# Editing a minibinder against an ester cyclase

The target was an ester cyclase from Actinomycetes.

Target sequence: MSYDIHATAAEGDLVTVHATMHGRQTGPLVFYTESGAVDNAFPPTGASFAMTESHWFRMREGKIFEHWANRDDLGMARQLGWLPPSPRYLLRSMWLKRQAVREVRSGR

Starting binder sequence: ESKETFFATMEALLELIMEHVGNEPMREENVAIAAVVIRKFLEENPEFREKLERIIEKMKAAETPEEFERILEEVREVLQ

The two are predicted to dock like this:
Amino acid sequence: MSYDIHATAAEGDLVTVHATMHGRQTGPLVFYTESGAVDNAFPPTGASFAMTESHWFRMREGKIFEHWANRDDLGMARQLGWLPPSPRYLLRSMWLKRQAVREVRSGR
Amino acid sequence: ESKETFFATMEALLELIMEHVGNEPMREENVAIAAVVIRKFLEENPEFREKLERIIEKMKAAETPEEFERILEEVREVLQ
């Protein structure tokens, strides 16, 4: 995983970082709801991606008062082959999700 | 670019790292971003190379909020 930083800026209490993350999905990615239940699972595709992101911070007394970010998550998902999923990928996802649910039930 | 902008950026990134220190993937991602920010600063400010490269190594090894707080203090000292 590597980053290319396009810009950083600070004015007053506002800081921004604009970057592109480059990576490859070599392992499974499992997402969870706020309650800890399995939401979705993405088997490894071996694909590479470039995802642009912007981070914004409003700083007060050296601490983060607000933080927000824009990420091209949809573009990343397409590059990784998550969208549109093949039927085989959907079956792999359902299996991975089932395994993740089992782990949550046994590992809580 | 400027020392002021560089410090403000590092302060924001290190504070973000500390807020999510228990989330290893997020911590590693933000440490990687911070390291690239340092290296871009060094392209125009090579006099800080030895000290800031050590800071990169410390960030990659750190796992606690206290360690990252010390790293931020070291960044401040380097730029004084």
């Amino acid at each position: 995983m590597s980053y290319d930083i396009h810009a950083t800026a600070a004015e007053g209490d506002l800081v921004t970082v604009h970057a592109t993350m480059h990576g490859r999905q070599t392992g499974p990615l499992v997402f969870y709801t706020e309650s800890g239940a399995v939401d979705n699972a993405f088997p490894p595709t071996g694909a590479s991606f470039a995802m642009t992101e912007s981070h914004w911070f409003r700083m007060r007394e050296g601490k983060i008062f607000e933080h927000w970010a824009n990420r091209d998550d949809l573009g990343m998902a397409r590059q990784l082959g998550w969208l549109p999923p093949s039927p085989r990928y959907l079956l792999r996802s359902m299996w991975l999700k089932r395994q993740a649910v089992r782990e949550v039930r046994s590992g809580r | 670019e400027s020392k002021e902008t560089f410090f403000a950026t590092m302060e924001a990134l290190l504070e973000l790292i500390m807020e999510h220190v228990g989330n290893e993937p997020m911590r590693e991602e933000n440490v990687a971003i911070a390291a690239v920010v340092i290296r871009k600063f060094l392209e125009e400010n090579p006099e800080f190379r030895e000290k800031l490269e050590r800071i990169i190594e410390k960030m990659k090894a750190a796992e606690t909020p206290e360690e990252f707080e010390r790293i931020l203090e070291e960044v401040r000292e380097v730029l004084q």

Every structure and outcome described here came from computation, and none was measured in a lab.

Candidate 1 combined Leu16Thr and Ala32Val. On the binder's first helix, Leu16 lay against target Phe57, Ile64 and His67, while on its second, Ala32 met target Tyr3. The pair was predicted to be highly detrimental to binding relative to the starting sequence, which remained the parent. No reliable bound arrangement emerged. Threonine may have been too short and polar for its patch, or valine too bulky, but the two effects could not be separated.

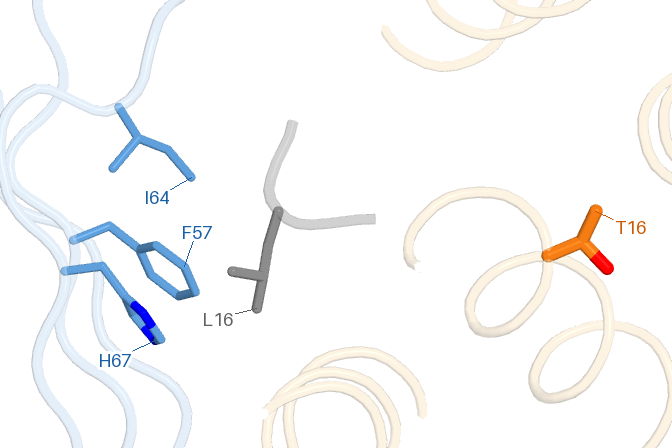
Leu16Thr overlaid on the parent's pose, with the old side chain in gray, the new one in orange, and target Phe57, Ile64 and His67 in blue. Only one of the repeated predictions is pictured each time, with dashes for its possible hydrogen bonds; the text follows the consensus of the predictions, so the two can differ.

Candidate 2 paired Glu15Tyr with Glu29Trp. Glu15 touched target Ile64 and formed a salt bridge with Lys63, while Glu29 hydrogen-bonded to target Tyr3, close to the like charge of Glu53. After these edits, the binder showed a large loss in predicted affinity. Its placement was uncertain, though swapping both carboxylates for aromatic rings plausibly sacrificed useful polar contacts.

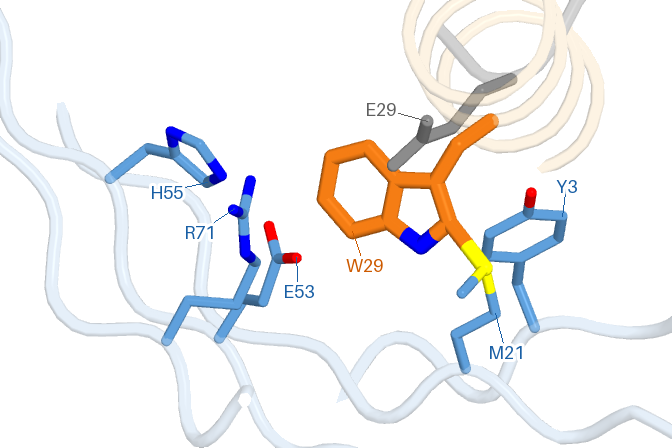
Glu29Trp beside target Tyr3, Met21, Glu53, His55 and Arg71.

Candidate 3 made one edit, Leu16Ile, at the leucine facing target Phe57, Ile64 and His67. The computed verdict: strongly destabilizing for binding. The new contacts could not be trusted. Isoleucine matches leucine in size and greasiness but branches nearer the backbone, which suggested that shape mattered here.

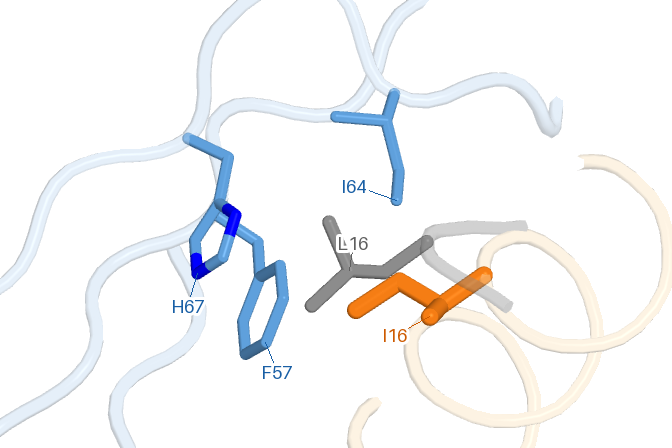
Leu16Ile with target Phe57, Ile64 and His67.

Candidate 4 introduced Thr9Lys on the first helix, where threonine rested against target Thr8. The verdict was sharply reduced binding in the prediction, with no well-defined complex. A long, charged side chain may have been hard to accommodate against this target strand.

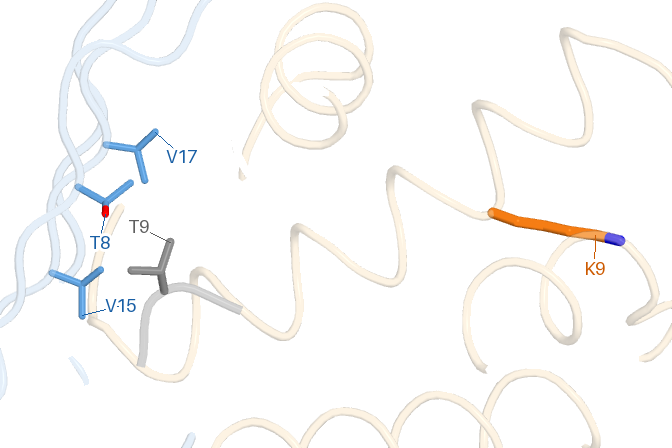
Thr9Lys overlaid on the parent's pose, near target Thr8, Val15 and Val17.

Candidate 5 carried Ile33Leu on the second helix, where isoleucine contacted target Tyr3. As modelled, this was a gain for binding, and it became the parent sequence. Leucine kept the Tyr3 contact and also reached target Val17. Elsewhere, binder Leu13 met target Phe57 and binder Val36 met target Tyr3, although binder Glu29 stopped packing against that tyrosine. Moving the branch point outward probably let both helices settle more snugly.

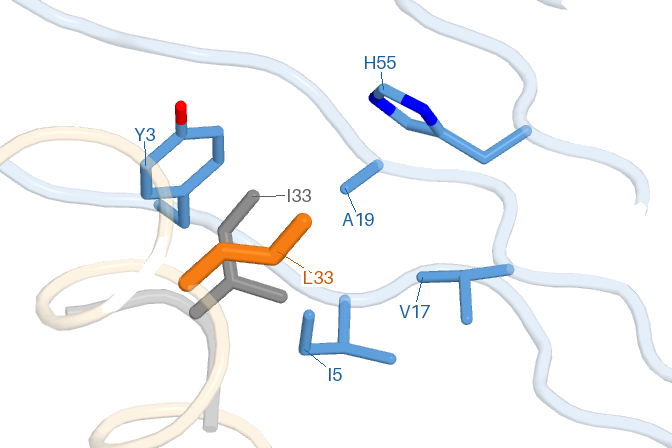
Ile33Leu among target Tyr3, Ile5, Val17, Ala19 and His55.

Candidate 6 tried Ala12Trp, replacing a first-helix methyl group nestled among target Val15, Phe57 and Met59. Relative to the parent sequence, the edit was expected to be very harmful to binding. The binder had no dependable placement, and the likeliest explanation was that tryptophan overfilled a space suited to alanine.

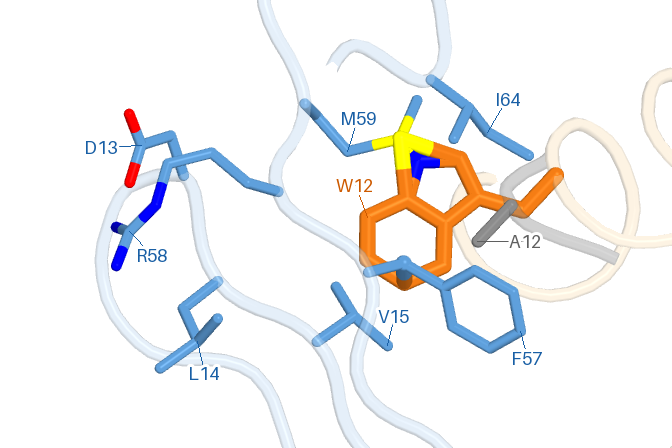
Ala12Trp with nearby target residues, including Val15, Phe57, Met59 and Ile64.

Candidate 7 made the edit Leu33Phe, at the leucine touching target Tyr3 and Val17. Afterward, predicted affinity fell far below that of the parent sequence. The ring kept both neighbors and added target Ile5 and Ala19, so the contacts alone did not explain the loss. Its bulk may have strained the surrounding fit.

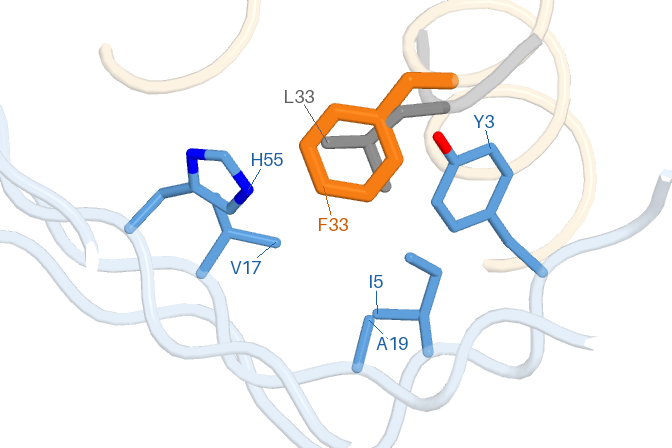
Leu33Phe among target Tyr3, Ile5, Val17, Ala19 and His55.

Candidate 8 introduced Val36Ile on the second helix, where valine lay against target Tyr3 and Ile5. The prediction classed it as strongly destabilizing for binding. Isoleucine touched the same residues, leaving no obvious cause, though even one extra carbon might have held the helix away from the target.

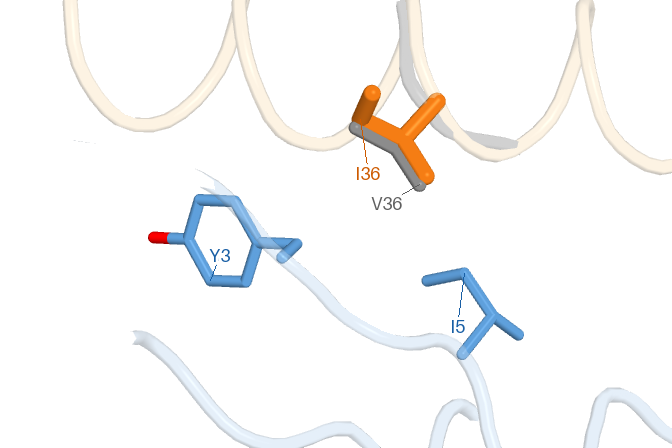
Val36Ile beside target Tyr3 and Ile5.

Candidate 9 combined Glu15Tyr and Glu29Met. In the parent sequence, Glu15 contacted target Ile64 and paired with Lys63, while Glu29 touched target Met1 and paired with Arg71. The computed verdict was greatly reduced binding, without a credible docked structure. Losing both salt bridges was a plausible cause, but neither edit could be blamed individually.

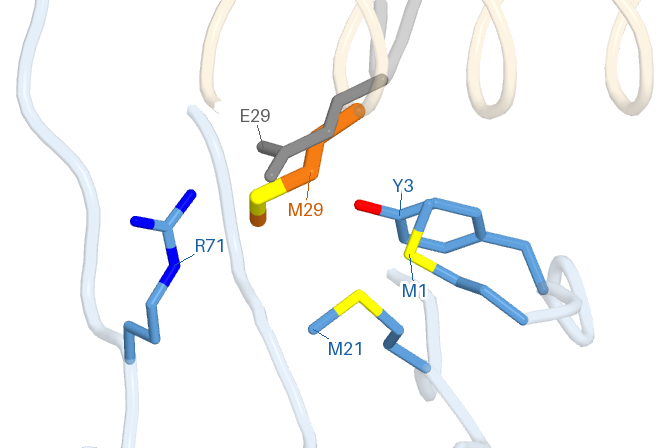
Glu29Met with target Met1, Tyr3, Met21 and Arg71.

Candidate 10 joined Glu1Pro with Leu16Phe. Glu1, at the binder's tip, only grazed target Thr8, whereas Leu16 sat against target Phe57, Ile64 and His67. I read the prediction as a gain for binding, and both edits entered the parent sequence. Proline remained peripheral, and phenylalanine kept leucine's partners. Binder Glu15 lost its packing against target Lys63, and binder Glu29 its salt bridge to target Arg71. A flat ring may have suited the partly aromatic patch, although proline's share of the gain was unknown.

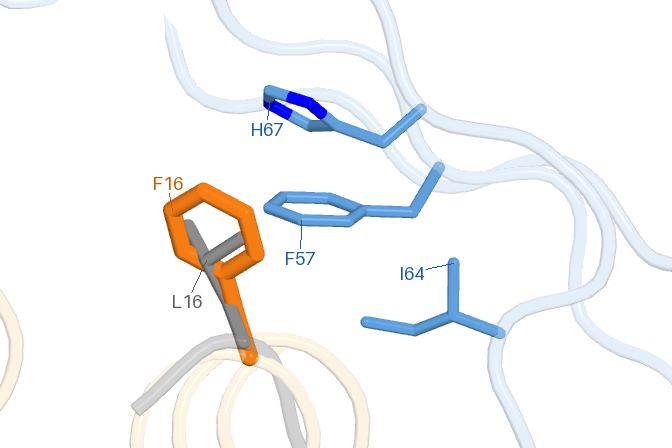
Leu16Phe with target Phe57, Ile64 and His67.

Candidate 11 carried Thr9Leu and Leu33His. Thr9 had contacted target Thr8, and Leu33 had contacted target Tyr3 and Val17. Together, the edits were predicted to be severely detrimental to binding, and the binder's position was left unresolved. Histidine may have been too polar for its hydrophobic surroundings, or leucine too large for position 9.

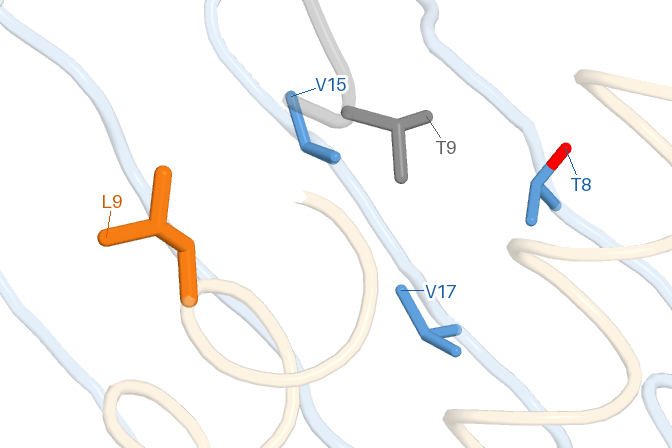
Thr9Leu overlaid on the parent's pose, near target Thr8, Val15 and Val17.

Candidate 12 paired Ala12Met with Phe16Tyr, a helical turn apart. Ala12 faced target Val15, Phe57 and Met59, and Phe16 faced target Phe57, Ile64 and His67. With these edits, the binder showed a steep drop in modelled affinity and no trustworthy contacts. Methionine could have crowded alanine's niche, and tyrosine's hydroxyl could have been costly to bury.

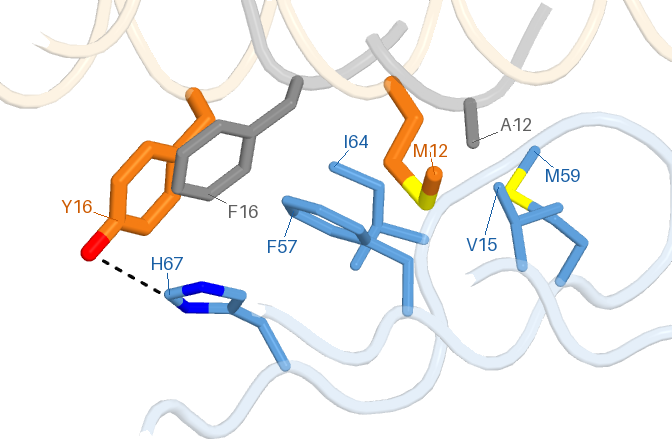
Ala12Met and Phe16Tyr with target Val15, Phe57, Met59, Ile64 and His67.

Candidate 13 combined Phe16Gln and Glu29Met. Phe16 had covered target Phe57, Ile64 and His67, while Glu29 touched target Met1. The predicted effect: heavily destabilizing for binding. Glutamine still reached Phe57 and hydrogen-bonded to His67, but both it and binder Glu19 lost contact with target Ile64. Methionine touched target Met1 and Met21. The new contacts perhaps failed to repay the uncovering of Ile64, though removing the charge at position 29 may also have hurt.

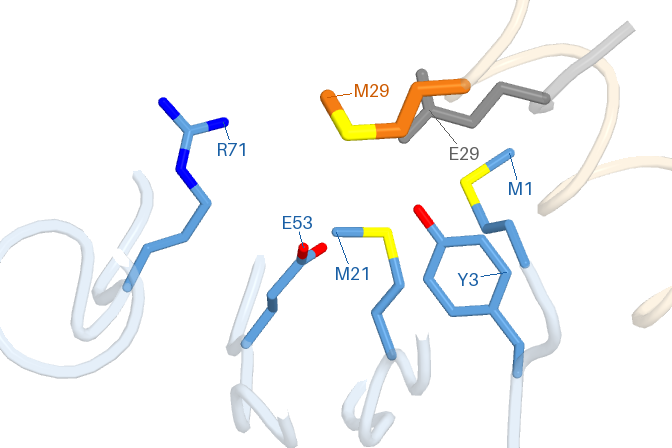
Glu29Met near target Met1, Tyr3, Met21, Glu53 and Arg71.

Candidate 14 tried Ala12Tyr, at the alanine surrounded by target Val15, Phe57 and Met59. The verdict was much weaker predicted binding, with no convincing complex. Alongside the tryptophan and methionine results, this pointed to a shortage of room at position 12.

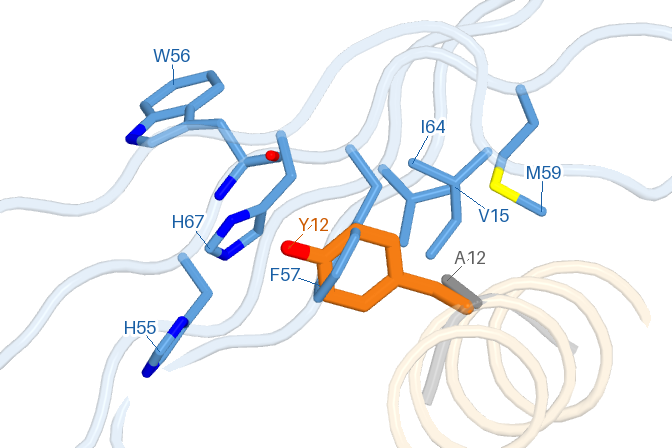
Ala12Tyr overlaid on the parent's pose, with target residues including Val15, Phe57 and Met59.

Candidate 15 brought together Glu11Gln and Val36Gly. Glu11, on the first helix, leaned on target Met59 and Gly62, and Val36 on target Tyr3 and Ile5. By the computation, the pair was a gain for binding, and both edits joined the parent sequence. Each new residue only brushed its old partners, while binder Glu29 gained contact with target Met21 and binder Lys40 with target Ile5. Glycine usually costs helix stability, but here it may have allowed a closer approach. That would fit the Val36Ile result, although Glu11Gln could also have contributed.

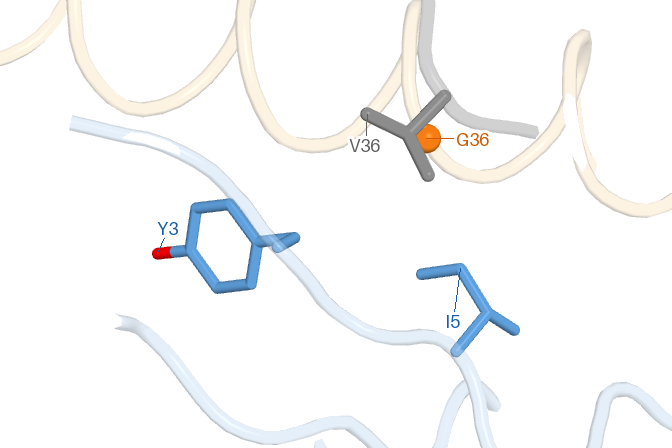
Val36Gly beside target Tyr3 and Ile5.

Candidate 16 made the first-helix edits Ala8Gln and Gln11Ser. Ala8 had only glancing contact with target Ala10 and Val15, as did Gln11 with target Met59 and Gly62. The pair was predicted to be roughly neutral for binding, so the parent sequence stayed. Gln8 hydrogen-bonded to the backbone of target Gly12, and Ser11 skimmed target Met59. A hydrogen bond at the rim may have offered little over one to water.

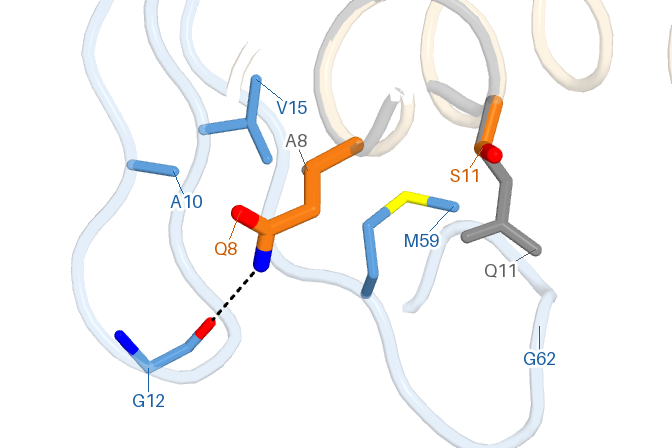
Ala8Gln and Gln11Ser with target Ala10, Gly12, Val15, Met59 and Gly62.

Candidate 17 combined Thr9Val and Glu15Asn. Thr9 touched target Thr8, while Glu15 met target Ile64 and formed a salt bridge with Lys63. After these edits, predicted affinity was about level with the parent sequence, and neither was kept. Valine, similar in shape to threonine, contacted target Thr8 and Val15. Asparagine retained the Ile64 contact and hydrogen-bonded to target Lys63 and the Gly62 backbone, possibly offsetting the lost salt bridge.

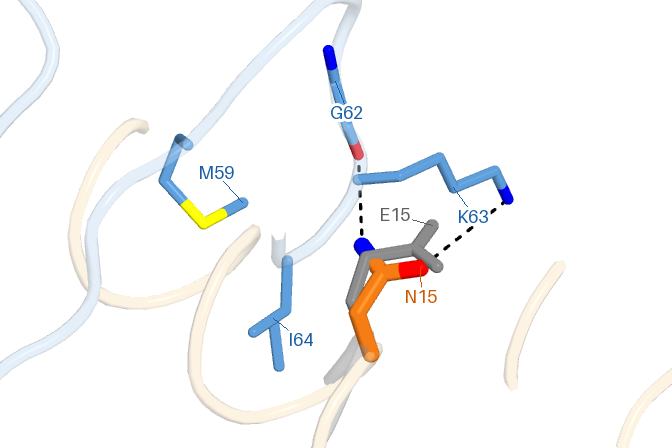
Glu15Asn with target Met59, Gly62, Lys63 and Ile64.

The best design overall was candidate 15, which carried Glu1Pro, Glu11Gln, Leu16Phe, Ile33Leu and Val36Gly. Its predicted binding was far better than that of the starting sequence, and its interface was modelled with confidence.

Final binder sequence: PSKETFFATMQALLEFIMEHVGNEPMREENVALAAGVIRKFLEENPEFREKLERIIEKMKAAETPEEFERILEEVREVLQ

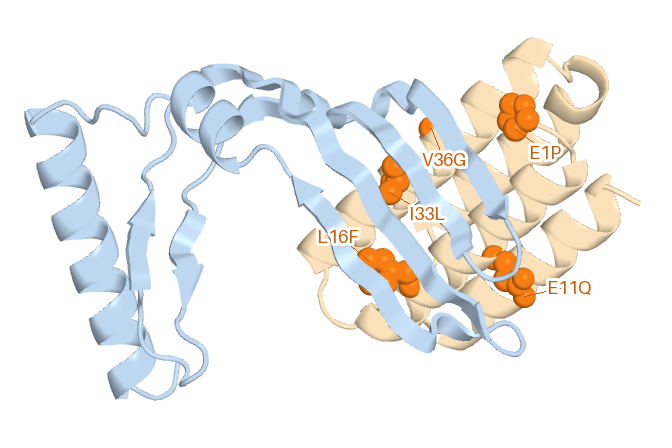
The whole final complex, with the target in pale blue, the binder in pale orange, and side chains that differ from the start as orange spheres.

Against this target, the predictions favored closely fitted hydrophobic side chains on two helices. On the first, they favored a small alanine at 12 and phenylalanine at 16, with leucine also workable there. These positions and binder Leu13 covered the patch around target Phe57. On the second, they favored leucine at 33, which in the final complex met target Tyr3 and His55. Small residues sat nearby at 32 and 36, while binder Val37 and Lys40 covered target Ile5.

Around that core, the predictions accepted threonine or valine at 9 and a polar partner for target Lys63 at 15. The best design also kept Glu29, which bonded to target Tyr3 and Arg71, although it was never edited alone. The predictions argued against added bulk at 12, 33 or 36, lysine at 9 and isoleucine at 16. Less certainly, because those edits came in pairs, they also argued against polar groups at 16 or 33.